Side-chain requirements for a nanobody against a Kocuria XRE family regulator

A helical surface that mixes charged and nonpolar side chains poses a chemical problem: a binder must cover the hydrocarbon without leaving nearby charges and backbone groups short of partners. The site considered here, on an XRE family transcriptional regulator from Kocuria, sets leucine, alanine and methionine among arginines, next to a loop bearing an aspartate. The binder is a nanobody (VHH). All structures and effects on binding described below come from computation, and none is measured.

Target sequence: MQYLRSVLPHGTISVMTTHKQLALSIRSRMALRDMTQAGLADAIGMGRSALSARMGGSREFTFSELQAIAAALGVSLRDLLPATEEEQR

Starting nanobody: QVQLVESGGGLVQAGGSLRLSCAASGYTDSIEFVGWFRQAPGKEREGVAAMHVASGYALYADSVKGRFTISRDKGKNTVYLQMDSLKPEDTATYYCAARPEDDPDMSWKHWGQGTQVTVSS

Modelled complex:
């Protein structure tokens, strides 16, 4: 979660919230496209258990993995990433 | 065990509006998403709108963005699709769907029977 600390001035607490928001963004876009987790894993060349670990929070997404997910979901990486807590207000 | 029943479909002239309703009943697993899909004759079913139940975060297909609004009445277990500025291309059978929390495949498990929307030119 190091990239999230450079975006958020508060650090650790915001990192946990940002991961939940990232997972929600991914799940919401999968839901709209009727894309299963198996379908997303296949589209980005990741194992199903590896993707599940990232979605559940036991592993972090890499930047390149997020780029692949955004492409598979047909959005820019900027649209995929959650806004900071200040931007959400 | 969850039942979804759509209503509110019908015939409307282009430029008109309709509001679809989706009433949920039965014992629900924790539902994470509700959504609306549509299927025109000879076409594949496509997602129209999806809403994350707990947060209210909603997404729309580009073809309906700005014209359709998904909403939820928490007290009535009812999901709505407000459809404004309707076009003949919106003619389809509209389905309400629900996706449970913690589904390992993240798939839509519950579907209504559909309601017909016909938009005349």
């Amino acid at each position: 979660m190091q990239y999230l600390r450079s975006v958020l001035p508060h650090g650790t607490i915001s990192v946990m919230t940002t991961h939940k928001q990232l997972a929600l963004s991914i799940r919401s876009r999968m839901a709209l496209r009727d894309m299963t987790q198996a379908g997303l894993a296949d589209a980005i060349g990741m194992g199903r258990s590896a993707l599940s670990a990232r979605m559940g929070g036991s592993r972090e997404f890499t930047f390149s993995e997020l780029q692949a997910i955004a492409a598979a979901l047909g959005v820019s990486l900027r649209d995929l990433l959650p806004a900071t807590e200040e931007e959400q207000r | 065990q969850v039942q979804l029943v759509e209503s509110g479909g019908g015939l409307v002239q282009a430029g008109g509006s309709l509001r679809l309703s989706c009433a949920a009943s039965g014992y629900t697993d924790s539902i994470e998403f509700v959504g609306w899909f549509r299927q025109a004759p000879g076409k594949e079913r496509e997602g129209v709108a999806a809403m994350h139940v707990a947060s209210g975060y909603a997404l729309y297909a580009d073809s309906v963005k700005g014209r359709f609004t998904i909403s939820r009445d928490k007290g009535k277990n009812t999901v709505y699709l407000q459809m404004d500025s309707l076009k003949p291309e919106d003619t389809a059978t509209y389905y309400c769907a629900a996706r449970p929390e913690d589904d390992p495949d993240m798939s839509w498990k519950h579907w209504g029977q559909g309601t017909q929307v016909t938009v005349s030119s």

Numbering is sequential along each chain and follows no antibody convention. Each design is made from, and compared with, the best one so far, called the reference, which is initially the starting nanobody. Mutations are always in the binder.

1. L59F places an aromatic ring in CDR2, where the leucine lies against target helix residues S28 and R29. The predicted loss is large. F59 meets the same residues, but binder D105, in CDR3, loses its contact with target T36 and its hydrogen bond to the A38 backbone. The rigid ring may fit poorly against the helix and shift the binder as a whole.

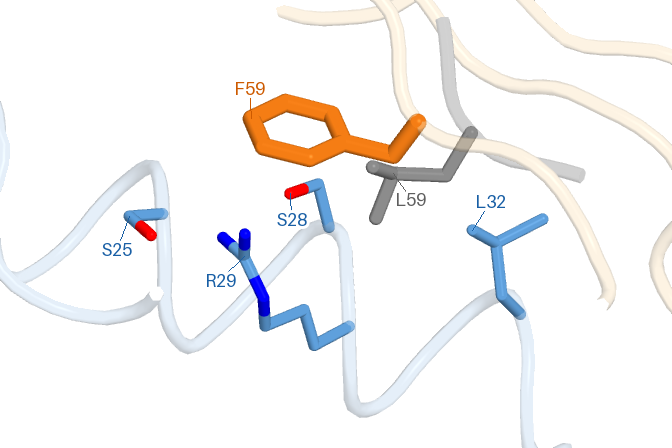
L59F is shown with target S25, S28, R29 and L32; in the close-ups, the old side chain is gray, the new one orange and the target's residues blue. Only one of the repeated predictions is pictured each time, with dashes for its possible hydrogen bonds; a bond that most other predictions lack is treated as absent in the text.

2. E32D and F33K alter CDR1, and R99Q alters CDR3. In the reference, E32 forms a salt bridge with target R27, F33 covers R27, S28 and A31, and R99 holds its positive charge near R27. The combination is expected to hurt. D32 has no stable partner, K33 retains R27 and A31 but leaves S28, and Q99 only grazes A31. Binder M106 also loses target Q37. Losing the salt bridge while setting a lysine beside R27 plausibly outweighs any relief from removing R99, though the effects cannot be separated.

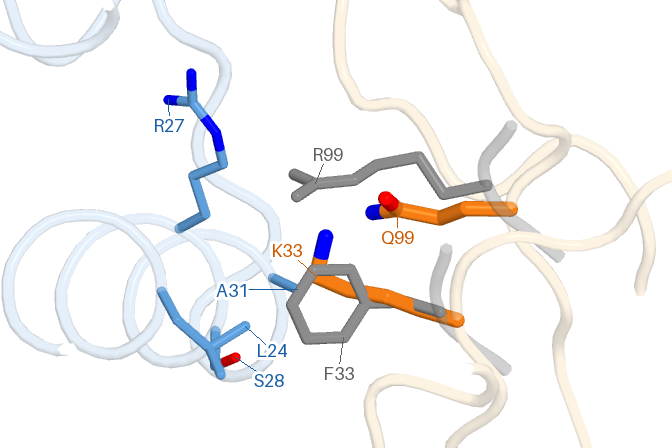
F33K and R99Q are shown with target L24, R27, S28 and A31.

3. Y57F removes the hydroxyl from a CDR2 ring that rests on target S28. This design is a better predicted binder and becomes the reference. F57 still rests on S28, and the hydrogen bond from binder D105 to the target A38 backbone disappears, so the contacts do not explain the gain. One possibility is that the hydroxyl gives up water on binding without finding a partner.

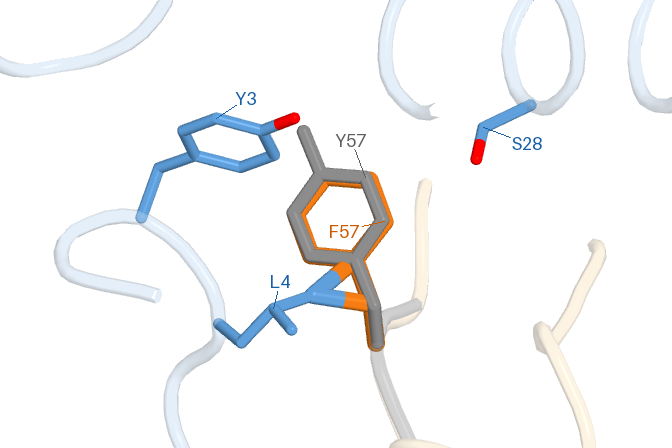
Y57F is shown with target Y3, L4 and S28, with the old binder laid onto the new pose.

4. F33Y in CDR1 is combined with S55R and L59I in CDR2. F33 lies over target R27, S28 and A31, S55 only brushes L24, and L59 meets S28 and R29. The set is predicted to destabilize the complex severely, even though it adds contacts. Y33 hydrogen-bonds to the side chain and backbone of S28, R55 settles against L24, and I59 also reaches L32. Possible costs include burying a hydroxyl, adding positive charge near an arginine-rich helix and changing the shape at position 59, but none is isolated.

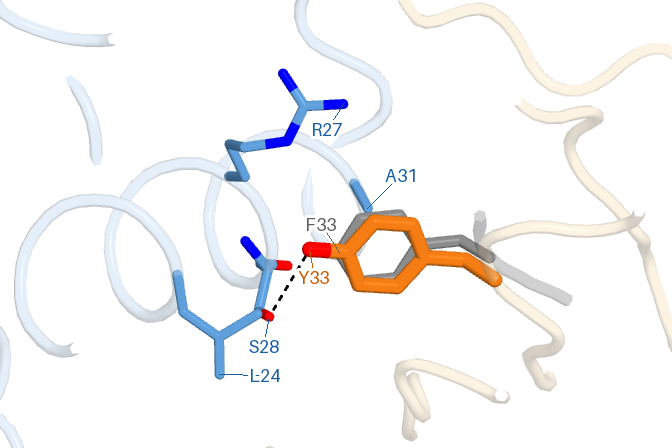
F33Y is shown with target L24, R27, S28 and A31.

5. E32Q replaces the carboxylate paired with target R27 by a neutral amide of similar size. By the model, this design is less likely to bind. Q32 makes only marginal contact with R27, and a new contact between binder F57 and target L24 does not compensate. Because the shape hardly changes, the loss probably reflects the missing charge.

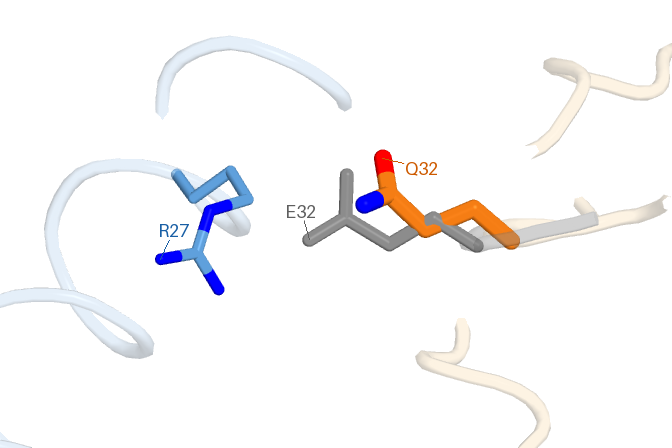
E32Q is shown with target R27.

6. E32W, A50L and S55Y enlarge a CDR1 residue and two CDR2 residues. E32 pairs with target R27, A50 sits against A31 and L32, and S55 is at the edge of L24. The result is a predicted loss. W32 finds no lasting contact, whereas L50 adds S28, Y55 spreads over S6, M16 and L24, and binder F57 gains L24. The wider coverage apparently fails to make up for the salt bridge, although the larger residues may carry costs of their own.

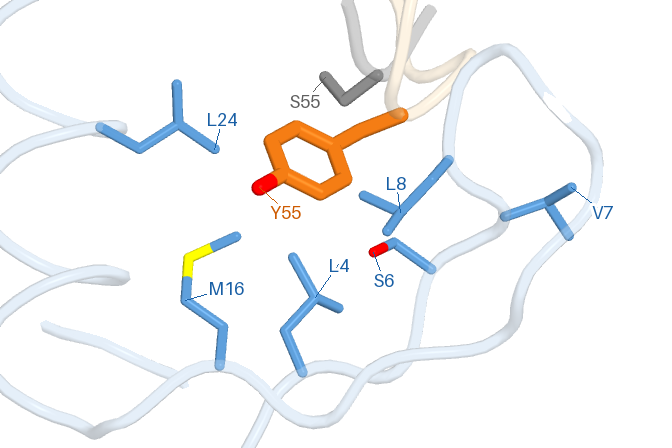
S55Y is shown with target L4, S6, V7, L8, M16 and L24.

7. H52R lengthens a CDR2 side chain that lies against target L24 and gives it a full positive charge. The mutation is expected to hurt. R52 keeps the L24 contact but comes close to target R27, and repulsion between the arginines is the likely cause.

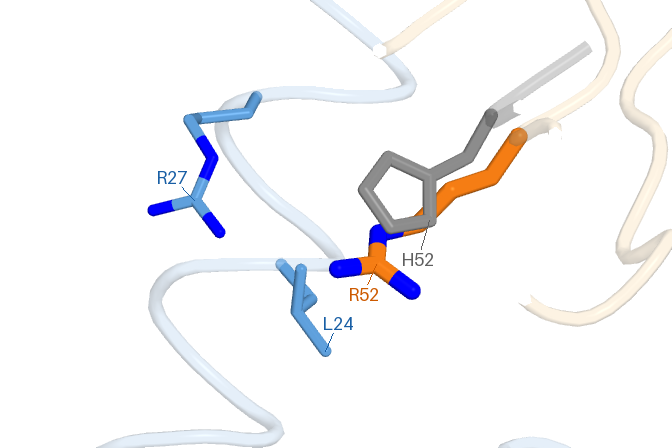
H52R is shown with target L24 and R27.

8. E32D, now on its own, shortens the acid that pairs with target R27 by one methylene group. Predicted binding is essentially unchanged, and the reference keeps E32. D32 still forms the salt bridge, which suggests that charge matters more here than length. The same aspartate has no partner in design 2, so its pairing seems to depend on the neighboring residues.

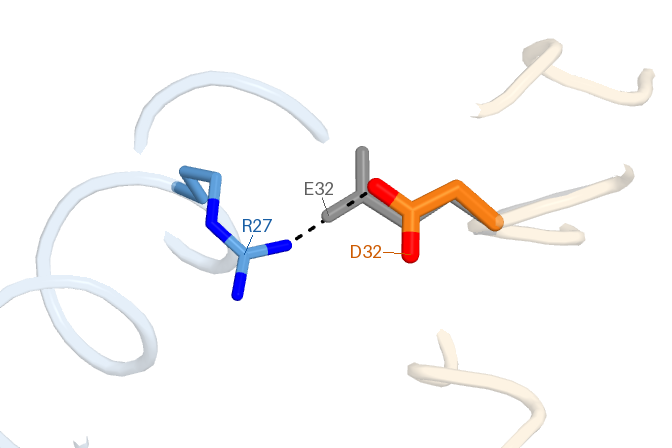
E32D is shown with target R27.

9. G56D introduces an acid at a CDR2 glycine that has no persistent contact with the target. The model finds this design about as likely to bind as the reference, and it is not carried forward. D56 also lacks a partner, and its charge probably remains in solvent.

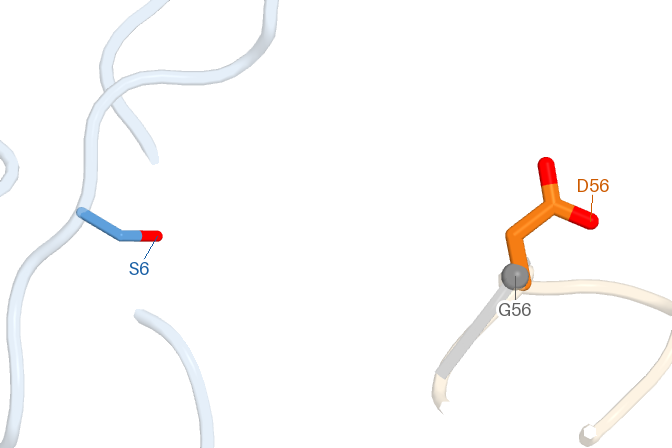
G56D is shown with target S6.

10. W108Y reduces the size of a CDR3 aromatic residue that hydrogen-bonds to the backbone of target A31 and lies against A31 and D34. The mutation is predicted to stabilize the complex, and this design becomes the reference, carrying F57 and Y108. Tyrosine preserves all of these interactions, so the contacts alone give no reason for the gain. Its smaller ring may fit more easily where the target helix ends.

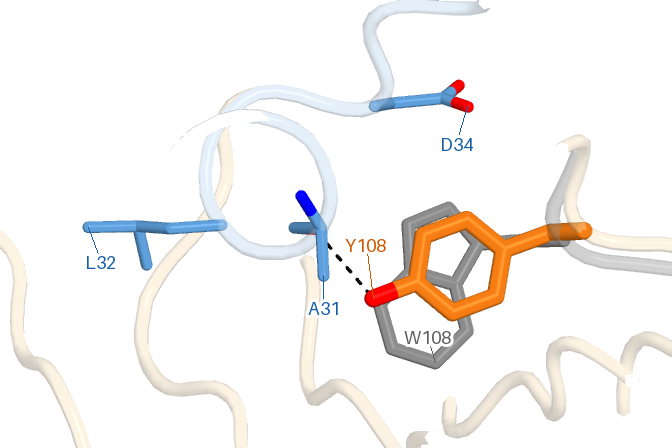
W108Y is shown with target A31, L32 and D34.

11. H52D in CDR2 accompanies M106N and Y108W in CDR3. H52 touches target L24, M106 lies across R27, M30 and Q37, and Y108 engages A31 and D34. This design is a much poorer predicted binder. D52 and W108 keep the existing contacts and binder F57 gains L24, but N106 only skims M30, M35, T36 and Q37. The salt bridge from binder framework R45 to target D34 is lost, as is the backbone hydrogen bond from binder D105 to target Q37. Reversing the gain at 108 probably contributes, and a carboxylate against leucine may add to the cost, but the shares are unknown.

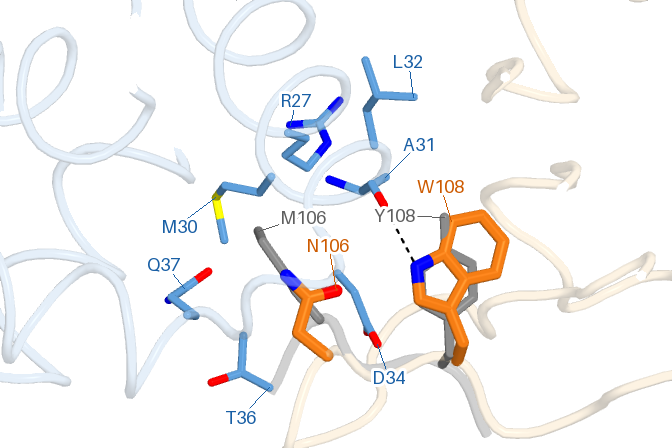
M106N and Y108W are shown with target R27, M30, A31, L32, D34, T36 and Q37.

12. M106W puts an indole in place of the methionine that spans target R27, M30 and Q37. There is no clear predicted gain or loss, and the reference stands. W106 keeps M30 and Q37 and exchanges R27 for M55, while binder D105 gains a salt bridge with target R48. The site evidently has room for the ring, but the new contacts may only offset what is given up.

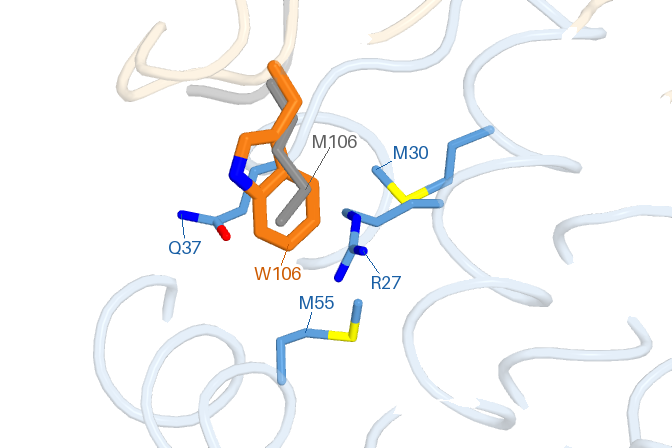
M106W is shown with target R27, M30, Q37 and M55.

13. A58P constrains the CDR2 backbone at a residue with no regular target contact. The change is expected to be neutral and is not retained. P58 likewise stays clear of the target, and its neighbor F57 loses contact with target S28. That contact may therefore contribute little by itself.

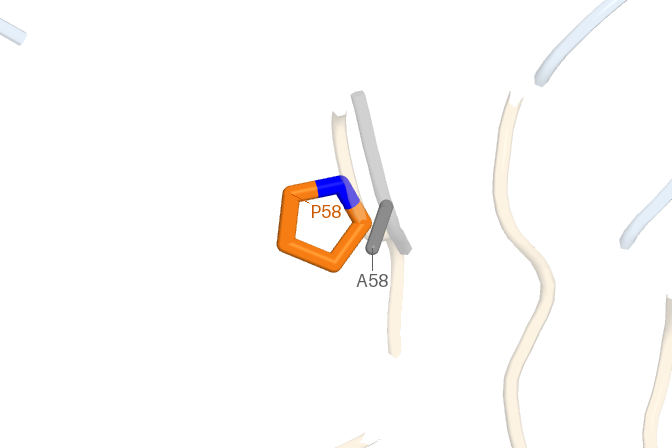
A58P is shown, with no target residue close enough to be drawn.

14. M106N alone substitutes a short amide for the methionine on target R27, M30 and Q37. The predicted stability of the complex stays about the same, and the reference keeps M106. N106 leaves R27, remains against M30 and hydrogen-bonds to Q37, perhaps trading nonpolar contact for a polar bond of similar value. This mutation by itself is thus unlikely to account for the large loss in design 11.

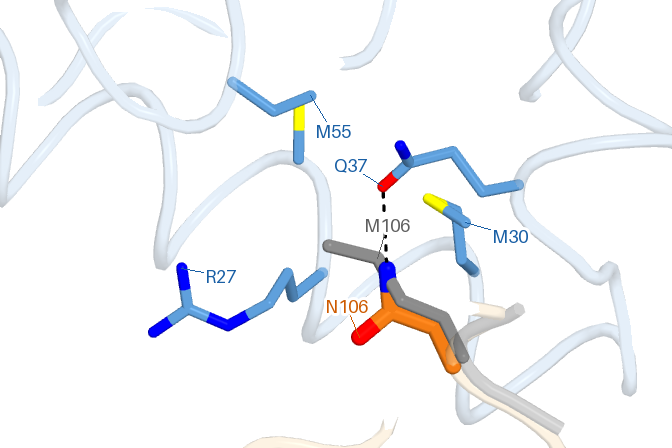
M106N is shown with target R27, M30, Q37 and M55.

15. E32L, A50F and L59W increase the nonpolar surface of CDR1 and CDR2. E32 lies against target R27 and pairs with its charge, A50 meets A31 and L32, and L59 meets S28 and R29. By the model, this design is far less likely to bind. No reliable binding geometry emerges, so new contacts cannot be assigned. Removing the acid and enlarging position 59 are each unfavorable in earlier single mutations, and the two added rings may crowd the target helix.

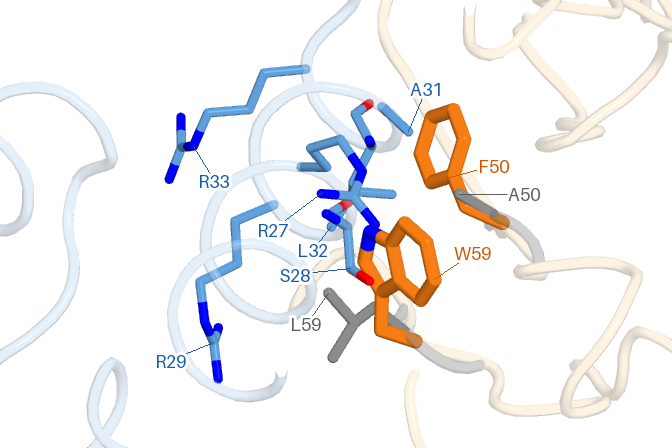
L59W and A50F are shown with target R27, S28, R29, A31, L32 and R33, with the variant laid onto the earlier design's pose.

16. R99I, D105H and M106W all lie in CDR3. In the current reference, R99 touches target A31 and hydrogen-bonds to the M35 backbone. D105 touches T36 and shares a backbone hydrogen bond with Q37, while M106 spans R27, M30 and Q37. The combination is expected to help and becomes the reference. I99 only brushes R27 and A31, and H105 keeps the backbone bond but leaves T36. W106 retains the methionine's contacts and extends to L51 and M55, and binder F57 gains target L24. Since M106W alone is neutral, the other mutations may let the indole seat more deeply, or removing positive charge near R27 may help. No single mutation can be credited.

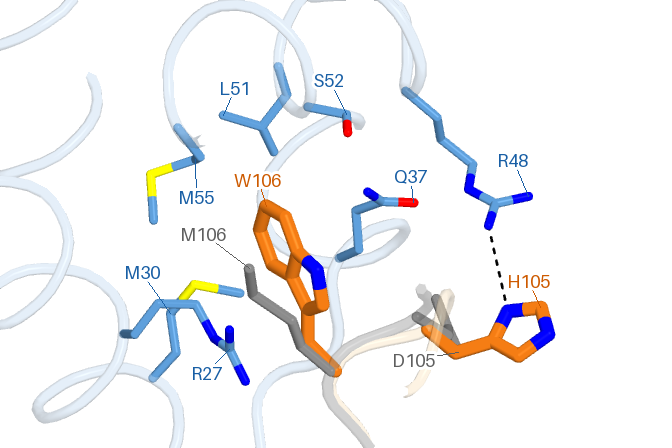
M106W and D105H are shown with target R27, M30, Q37, R48, L51, S52 and M55.

Design 16 is the best overall, differing from the start by Y57F, R99I, D105H, M106W and W108Y. It is a much better predicted binder than the starting nanobody, and its interface is modelled with confidence.

Final nanobody: QVQLVESGGGLVQAGGSLRLSCAASGYTDSIEFVGWFRQAPGKEREGVAAMHVASGFALYADSVKGRFTISRDKGKNTVYLQMDSLKPEDTATYYCAAIPEDDPHWSYKHWGQGTQVTVSS

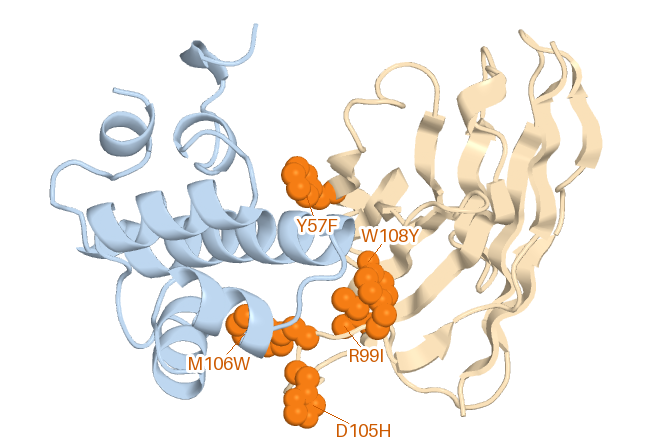
The whole final complex is shown with the target pale blue, the binder pale orange and the side chains that differ from the start as orange spheres.

The predictions favor a binder that covers the target helix from L24 to L32 and pairs with the charges of R27 and D34. Target R27 calls for an acid at binder position 32, either glutamate or aspartate. Along the helix, the favored binder residues are phenylalanine at 57, against L24 and S28, and leucine at 59, against S28 and R29. Binder F33, A50 and H52 complete this face, although 33 and 50 are changed only in combinations.

At the end of the helix, the predictions prefer tyrosine to tryptophan at binder 108, bonded to the target A31 backbone, while framework F37 and R45 meet target D34. Binder 105 holds target Q37 through its backbone, with either aspartate or histidine. Position 106 accepts methionine, asparagine or tryptophan, and the best design uses tryptophan together with I99 and H105 to reach target L51 and M55. Positions 56 and 58 make no lasting contact and tolerate the changes tried.

The predictions argue against neutralizing position 32, adding positive charge near target R27 and placing an aromatic ring at 59. They also give no reason to pursue extra contacts for their own sake, since designs that touch more of the target can be poorer predicted binders.